A nanobody against a bacterial IS200/IS605 family transposase

The target was an IS200/IS605 family transposase from bacteria, possibly a single domain of it: MREPYTQLYVHLVWATWDRLPLITPKLEPRIYAAIAEKCREHKCLPIAIGGTEDHTHLLTRFHTTTAIATLVKEVKGSSSHLVTHAIMPGAFFKWQGAYGAFTIRKSEVPTVKAYIENQKQHHAENRLFPELEEVFVQDEE

The starting nanobody, numbered sequentially along its chain, was: QVQLQESGGGLVQAGGSLRLSCAVSGIAVSKLIMYWYRQAPGKQRELVAIITKAGRTKYADSAKGRFTISRDNTKNTVYLQMDNLKPEDTAVYYCNAVREIDQYWGQGTQVTVSS

A model of the two together, with the target as the first chain:
């Protein structure tokens, strides 16, 4: 049976609990590796992972059988467990319970990938794509 | 070497106050995220308060309005001011510090609140 043709790309964003600066430079690559591994376990292809000390962006191609909420729960759960049980046993590390999810056209993937891979510079220079930074729906401005 | 030492615990009557201290040596306290936890017998350790490197504070719901975390960079010390103490606040209180992937714990100080 042939696989369906799909172009299913989702940009996911979520923050640390109360946006505390918990993602330190030495911790960051370990967290990102855990997120990437969990994506592959769920048949998703991680394209870019980036962020700052208080939030994370993930651009990934989705498999047709994987629910967005399931993937987010699994990447949050595995990464927080890694920190609190292996890297810094007993330490406080917790994700906020909300996330943002945005569908991405294939033609936009290179632009969003570059944005994610340069997150720290974009935030330092206040050059942000505001819609890609939203974790929850805001009321009117 | 980085070391944390708590002090200021003791026995106090309900409604009273205590101030816990966490003296830090080996690193400037301003470079650390500092935490207070507590653990009552037979219960899991729970977060009480956080102070970030920039000085932003956060509290567990059980501590809000009664406890205050603060920091004195010149004395390299973090404090937990505990007011209007209740018997359910009885626990061993621990300070904890995090820098990157390194964490440091004190040995704990006992707080006992009698009714």
């Amino acid at each position: 049976m042939r696989e369906p043709y799909t172009q299913l790309y989702v940009h996911l964003v979520w923050a640390t609990w109360d946006r505390l600066p918990l993602i330190t430079p030495k911790l960051e690559p370990r967290i990102y590796a855990a997120i990437a591994e969990k994506c592959r376990e769920h048949k998703c292809l991680p394209i870019a992972i980036g962020g700052t000390e208080d939030h994370t962006h993930l651009l990934t191609r989705f498999h047709t059988t994987t629910a967005i909420a399931t993937l987010v729960k699994e990447v949050k759960g595995s990464s927080s467990h890694l920190v609190t049980h292996a890297i810094m046993p007993g330490a406080f590390f917790k994700w906020q319970g909300a996330y943002g999810a945005f569908t991405i056209r294939k033609s936009e993937v290179p632009t969003v990938k570059a944005y994610i891979e340069n997150q720290k510079q974009h935030h330092a220079e206040n050059r942000l794509f505001p819609e890609l930074e939203e974790v929850f729906v805001q009321d009117e401005e | 070497q980085v070391q944390l030492q708590e002090s200021g615990g003791g026995l106090v009557q309900a409604g009273g106050s205590l101030r816990l201290s966490c003296a830090v040596s080996g690193i400037a306290v301003s470079k650390l995220i500092m935490y207070w936890y507590r653990q009552a017998p037979g219960k899991q350790r729970e977060l009480v308060a956080i102070i970030t490197k920039a000085g932003r504070t956060k509290y567990a719901d059980s501590a809000k309005g009664r406890f205050t975390i603060s920091r004195d960079n010149t004395k390299n010390t973090v404090y937990l001011q505990m007011d209007n103490l209740k018997p359910e606040d009885t626990a061993v209180y621990y300070c904890n510090a995090v820098r990157e992937i390194d964490q440091y714990w004190g040995q704990g100080t006992q707080v006992t609140v009698s009714s």

All structures and effects on binding described here came from computational prediction, not from laboratory measurement.

Round 1 made the substitution E100→D in the binder's CDR3, and the modelled interface improved. The starting design could not be placed reliably on the target, whereas D100 hydrogen-bonded to target T24 and the backbone of K26 and lay against both residues. Aspartate is one methylene shorter than glutamate, which may have held the carboxylate more firmly beside this target loop. The variant became the incumbent.

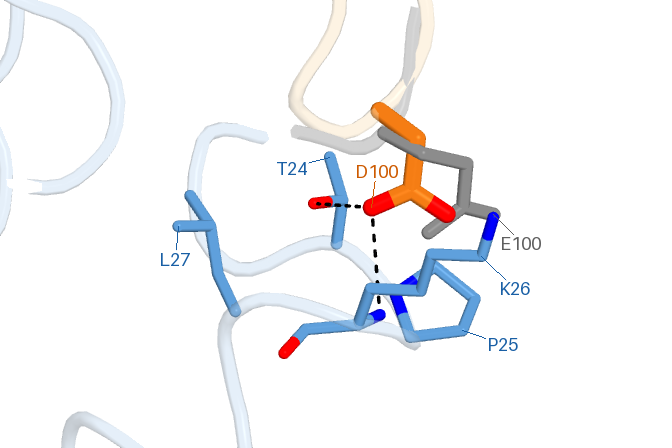
E100→D beside target T24, P25, K26 and L27, with the old side chain gray, the new one orange and target residues blue. Each close-up shows one of several predicted models, with close polar atoms joined by dashes; the text goes by what most predictions agree on, which may be fewer bonds.

Round 2 combined K58→I in CDR2 with I101→R in CDR3 and came out far behind in the prediction. Binder K58 had rested against target W17 and D18, forming a salt bridge with the latter, while I101 had nestled among target K26, L27, I87 and M88. The variant had no dependable binding position. Either the lost ion pair or a new charge in a largely nonpolar patch could have been responsible.

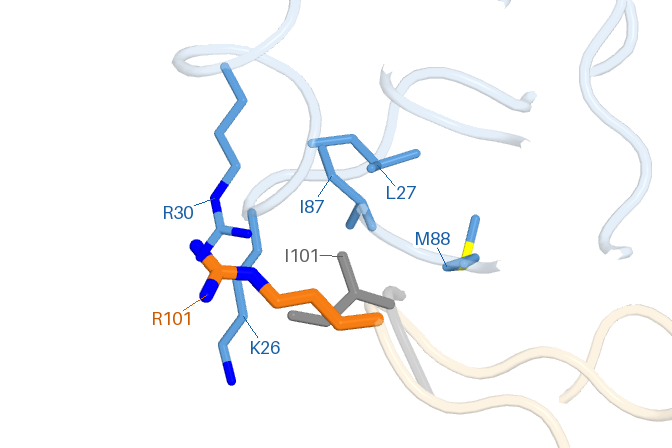
I101→R near target K26, L27, R30, I87 and M88, with the variant overlaid on the earlier design's pose.

With D100→E and Q103→N in round 3, the modelled interface deteriorated sharply, leaving no trustworthy complex. The first substitution restored the glutamate of the starting design. The second shortened a binder side chain that had touched target M88 and hydrogen-bonded to the backbone of P89. Both kept their functional groups but changed their reach, which plausibly disturbed the hydrogen bonding.

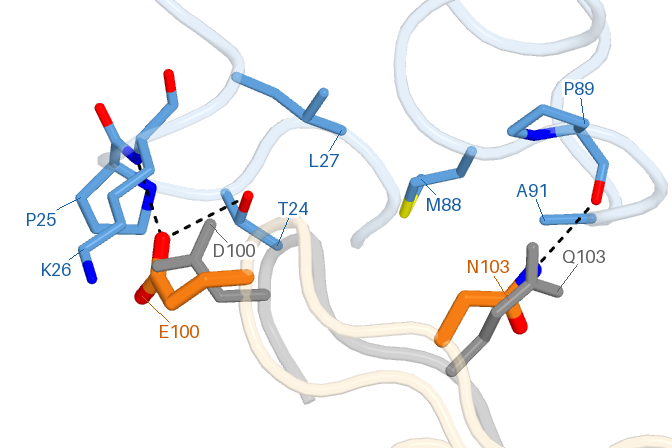
D100→E and Q103→N with target T24, K26, M88 and P89.

Round 4 paired I101→S with Q103→V, and the pair fell far behind in the prediction. The binder's position became uncertain. Serine offers little of the nonpolar surface that isoleucine had presented to target L27, I87 and M88, and valine's side chain cannot repeat glutamine's hydrogen bond to target P89. Their separate costs could not be told apart.

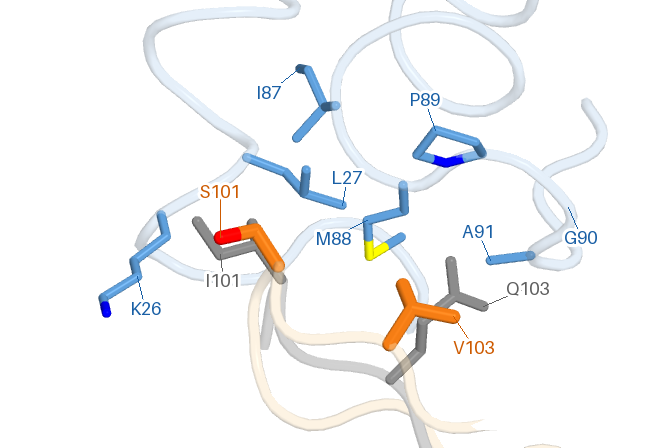
I101→S and Q103→V with target L27, I87, M88 and P89.

In round 5, I101→L was made alone, and the modelled interface deteriorated greatly. The fit against target K26, L27, I87 and M88 gave way to an unresolved pose. Leucine matches isoleucine in size and nonpolar character but branches one carbon farther from the backbone. The result therefore suggested that shape mattered here, either for the fit itself or for the conformation of CDR3.

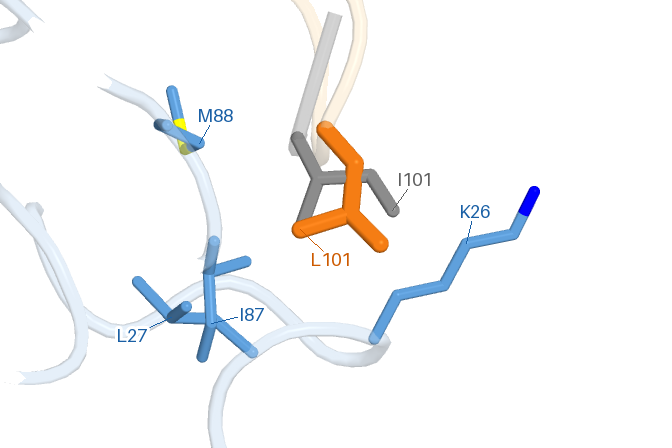
I101→L among target K26, L27, I87 and M88.

Round 6 introduced I50→E in CDR2, which came out far behind in the prediction. Binder I50 had lain against the aromatic ring of target F92, and with glutamate no reliable arrangement emerged. A carboxylate is costly to strip of water, and a phenyl ring offers little in return, so this position probably needed a nonpolar side chain.

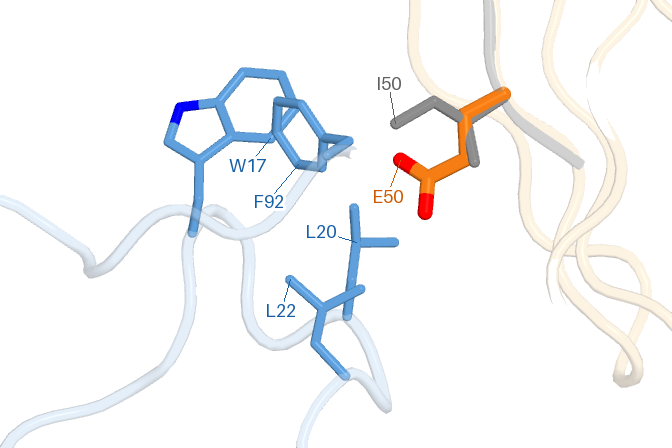
I50→E near target W17, L20, L22 and F92, with the variant overlaid on the earlier design's pose.

The substitutions of round 7 were D100→T and D102→N, and the modelled interface deteriorated severely. Together they removed two negative charges from CDR3, and the binder no longer settled convincingly on the target. D100 had hydrogen-bonded to target T24 and K26, while D102 had only grazed target M88. That made position 100 the likelier cause, although the round did not isolate it.

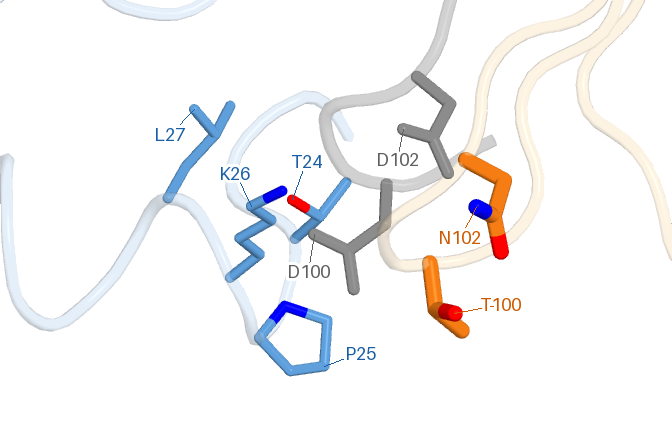
D100→T and D102→N with target T24, P25, K26 and L27.

Round 8 brought together V98→R and Q103→V in CDR3, and the modelled interface improved greatly. Binder V98 had scarcely reached target M88. The longer arginine lay against it and hydrogen-bonded to target T24 and the backbone of L22. V103 gave up the hydrogen bond to target P89 but kept contact with M88 and added A91, two nonpolar partners suited to valine. The gain belonged to the pair, and both were carried into the new incumbent.

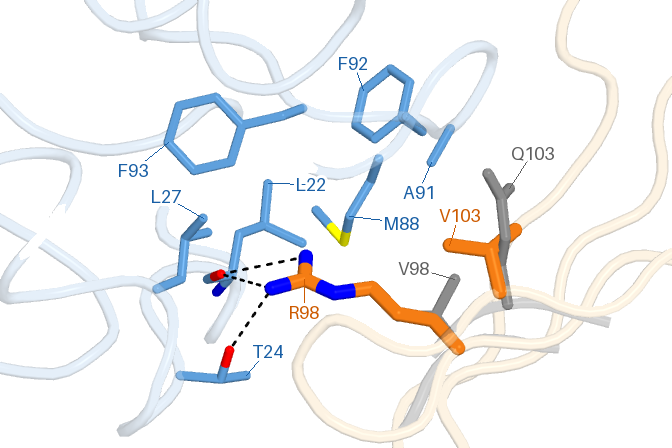
V98→R and Q103→V with target L22, T24, M88 and A91.

In round 9, Y35→R in CDR1 accompanied R98→L, and the variant finished far behind in the prediction, without a credible pose. Binder Y35 had rested against target F92, so a charged side chain replaced an aromatic partner of that ring. Leucine, meanwhile, could not make the hydrogen bonds of R98 to target L22 and T24. Either change might have contributed.

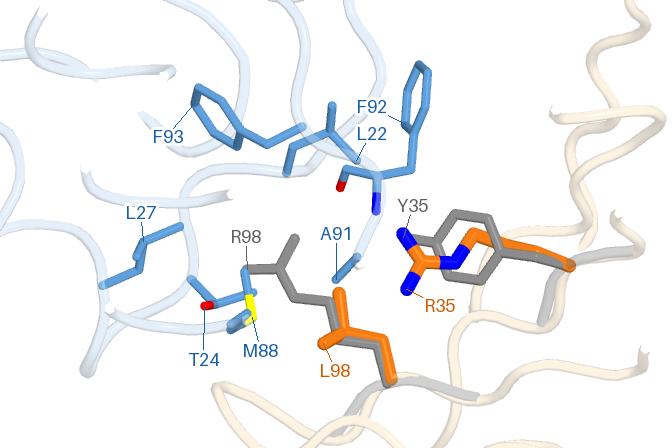
R98→L and Y35→R near target L22, T24, M88 and F92, with the variant overlaid on the earlier design's pose.

Round 10 made two substitutions in CDR2, I50→Y and Y59→F, and the modelled interface deteriorated sharply. No dependable complex was found. Binder Y59 had only brushed target W17 and lost just its hydroxyl, whereas position 50 gained a bulky ring where isoleucine had met target F92. Crowding beside F92 was a reasonable but unproven explanation.

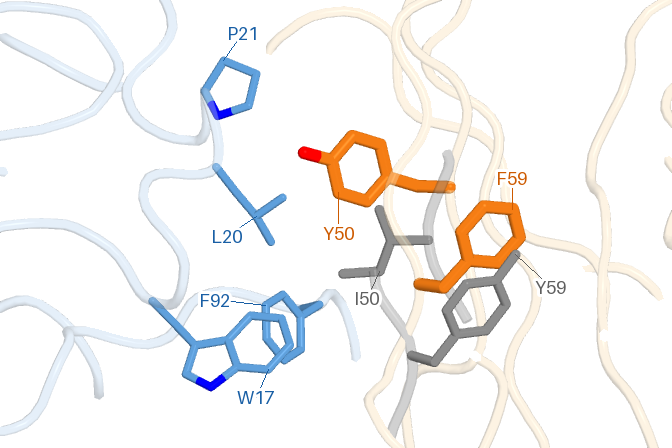
I50→Y and Y59→F with target W17, L20, P21 and F92.

Round 11 tested R98→N alone, and it came out about level in the prediction. Asparagine kept the contact with target M88 but lost the hydrogen bonds to L22 and T24. Elsewhere, binder Y37 and R56 lost their hydrogen bonds to the backbones of target F92 and R19, and binder I33 took over from T52 in touching target P21. The contacts did not explain why so many losses cost so little, but arginine's hydrogen bonds appeared dispensable. The incumbent kept R98.

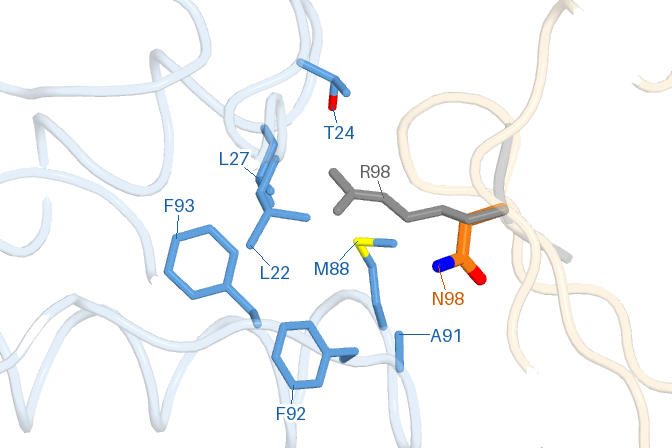
R98→N with target L22, T24, M88 and A91.

Round 12 joined R56→W in CDR2 to R98→H and ended far behind in the prediction. Binder R56 had hydrogen-bonded to the backbone of target R19, whereas tryptophan found no lasting contact. Histidine touched target A91 in place of L22, T24 and M88. Since asparagine had been tolerated without the hydrogen bonds from position 98, the likelier causes were the lost M88 contact, the substitution at 56, or both.

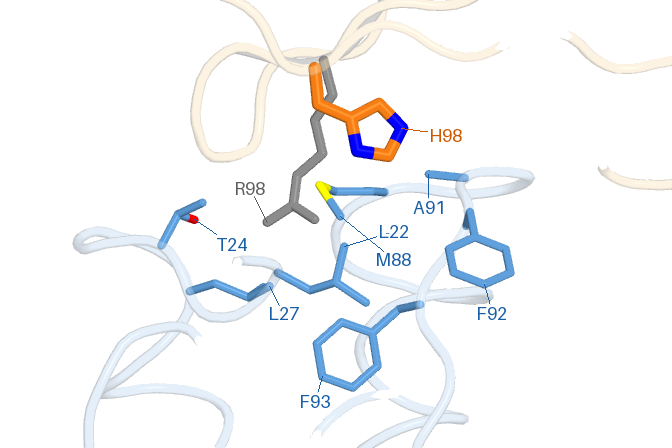
R98→H with target L22, T24, M88 and A91.

For round 13, D100→E was combined with I101→D, and the modelled interface deteriorated greatly, with the binder's placement left in doubt. Position 100 was lengthened where aspartate had fitted against target T24, P25 and K26. Position 101 presented a carboxylate to target L27, I87 and M88, probably a poor match for those nonpolar residues even with target K26 nearby.

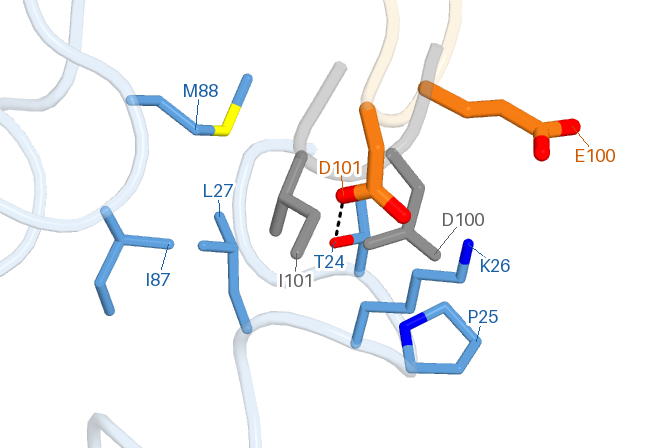
I101→D and D100→E with target T24, K26, L27, I87 and M88.

Round 14 paired Y35→A with I101→M, which put the design far behind in the prediction. The flexible methionine reached the same target residues as isoleucine had: K26, L27, I87 and M88. Alanine, however, lost the contact with target F92 and made no other persistent one. This pointed toward the missing tyrosine ring, although touching the same residues did not show that methionine fitted equally well.

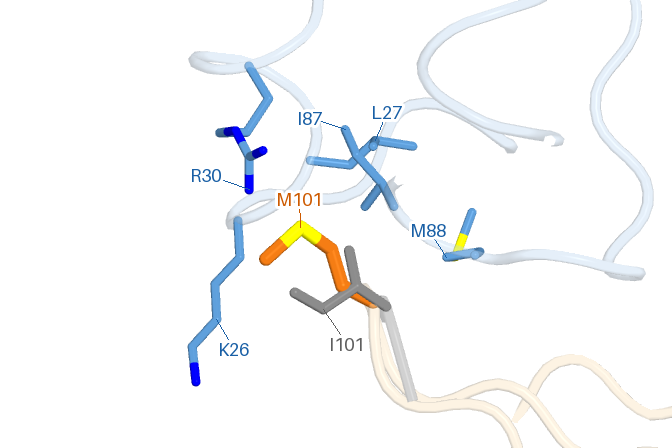
I101→M among target K26, L27, R30, I87 and M88.

Under Y35→H and D100→E in round 15, the modelled interface deteriorated by a wide margin. The smaller, more polar histidine only skimmed target F92. Glutamate preserved the hydrogen bonds to target T24 and K26 but lost contact with P25, and binder W105 gained a contact with target G90. Glutamate could thus make the same hydrogen bonds as aspartate, and a looser fit at either substituted position may have caused the decline.

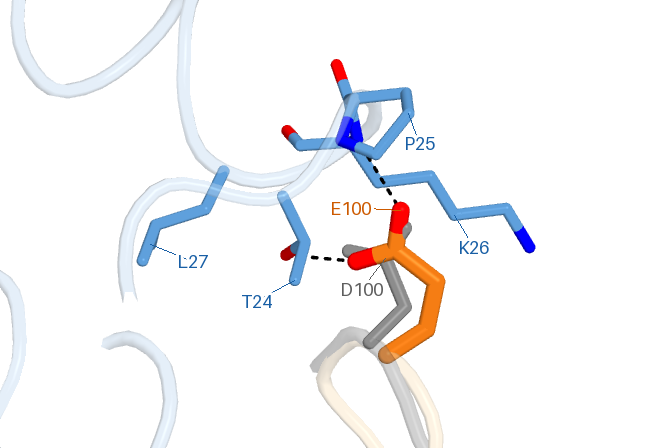
D100→E beside target T24, P25, K26 and L27.

Round 16 tried R98→L with I101→Y, and the result was far behind in the prediction. The binder could not be positioned with any certainty. Leucine removed the polar group that had reached target L22 and T24, while tyrosine brought a large ring to the patch around target L27, I87 and M88. Given that even leucine had been unfavorable at 101, a poor fit there seemed likely.

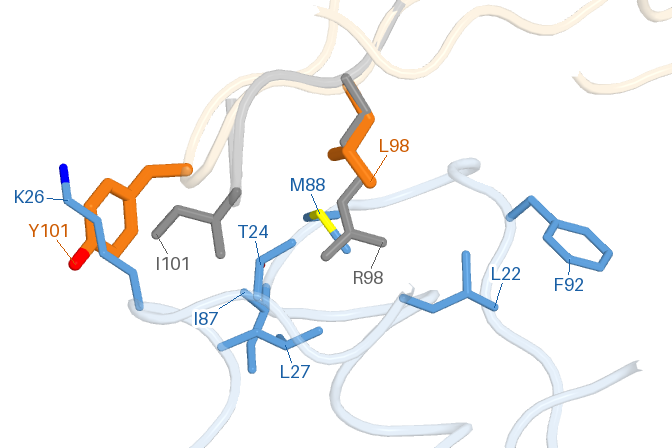
I101→Y and R98→L near target L22, T24, L27, I87 and M88, with the variant overlaid on the earlier design's pose.

In round 17, D100→S and I101→Q were made together, and the modelled interface deteriorated severely, again without a reliable pose. Serine lacked the charge and reach that aspartate had brought to target T24 and K26, and glutamine put a polar amide where isoleucine had met target L27, I87 and M88. Both neighboring CDR3 contacts may have been weakened at once.

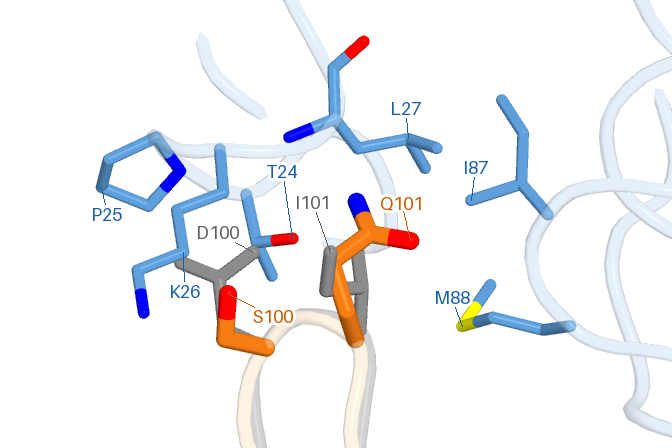
I101→Q and D100→S near target T24, K26, L27, I87 and M88, with the variant overlaid on the earlier design's pose.

Round 18 combined T52→V and Y59→L in CDR2 and came out ahead in the prediction. Binder V52 lay against target P21, as threonine had, and L59 brushed target W17 as lightly as tyrosine had. Valine replaces threonine's hydroxyl with a methyl group, which may suit the nonpolar proline ring, but the unchanged partners did not explain the gain or assign it to either substitution. Both were kept.

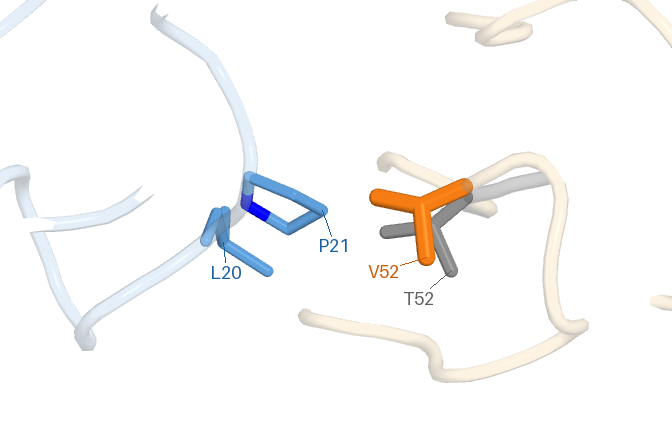
T52→V beside target L20 and P21.

That incumbent was the best design overall. It carried T52→V, Y59→L, V98→R, E100→D and Q103→V, and it stood far ahead of the start in the prediction, with a confidently modelled interface.

Its sequence was: QVQLQESGGGLVQAGGSLRLSCAVSGIAVSKLIMYWYRQAPGKQRELVAIIVKAGRTKLADSAKGRFTISRDNTKNTVYLQMDNLKPEDTAVYYCNARRDIDVYWGQGTQVTVSS

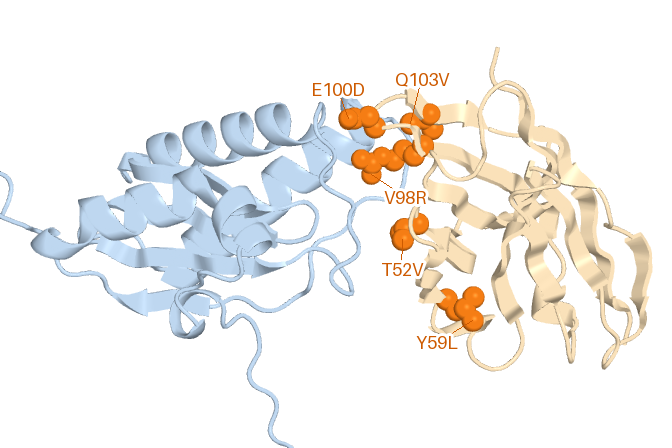
The whole final complex, with the target pale blue, the binder pale orange and the side chains that differ from the start shown as orange spheres.

The predictions favored a binder that covered two largely nonpolar parts of the target. Around target F92, they favored the large aromatic ring of Y35 and the aliphatic I50, supported by framework L47 and a hydrogen bond from framework Y37 to the F92 backbone. Around target L27, I87 and M88, they favored isoleucine specifically at binder 101, with the small nonpolar V103 against target M88 and A91. Binder V52 added a further nonpolar contact at target P21.

Polar contacts completed the modelled interface. The short carboxylate of binder D100 hydrogen-bonded to target T24 and the backbone of K26 and L27. Binder R56 and K58 both formed salt bridges with target D18, which argued for keeping them positive, although neither was varied alone. Position 98 accepted arginine or asparagine, both polar and both in contact with target M88.

The clearest things to avoid, each unfavorable in the prediction on its own, were a negative charge at binder 50, glutamate in place of aspartate at 100, and even a change as modest as leucine at 101. Paired substitutions also cautioned, less directly, against a smaller or charged residue at 35, a bulky ring at 50 or 56, loss of the acid at 100, and polar or aromatic side chains at 101.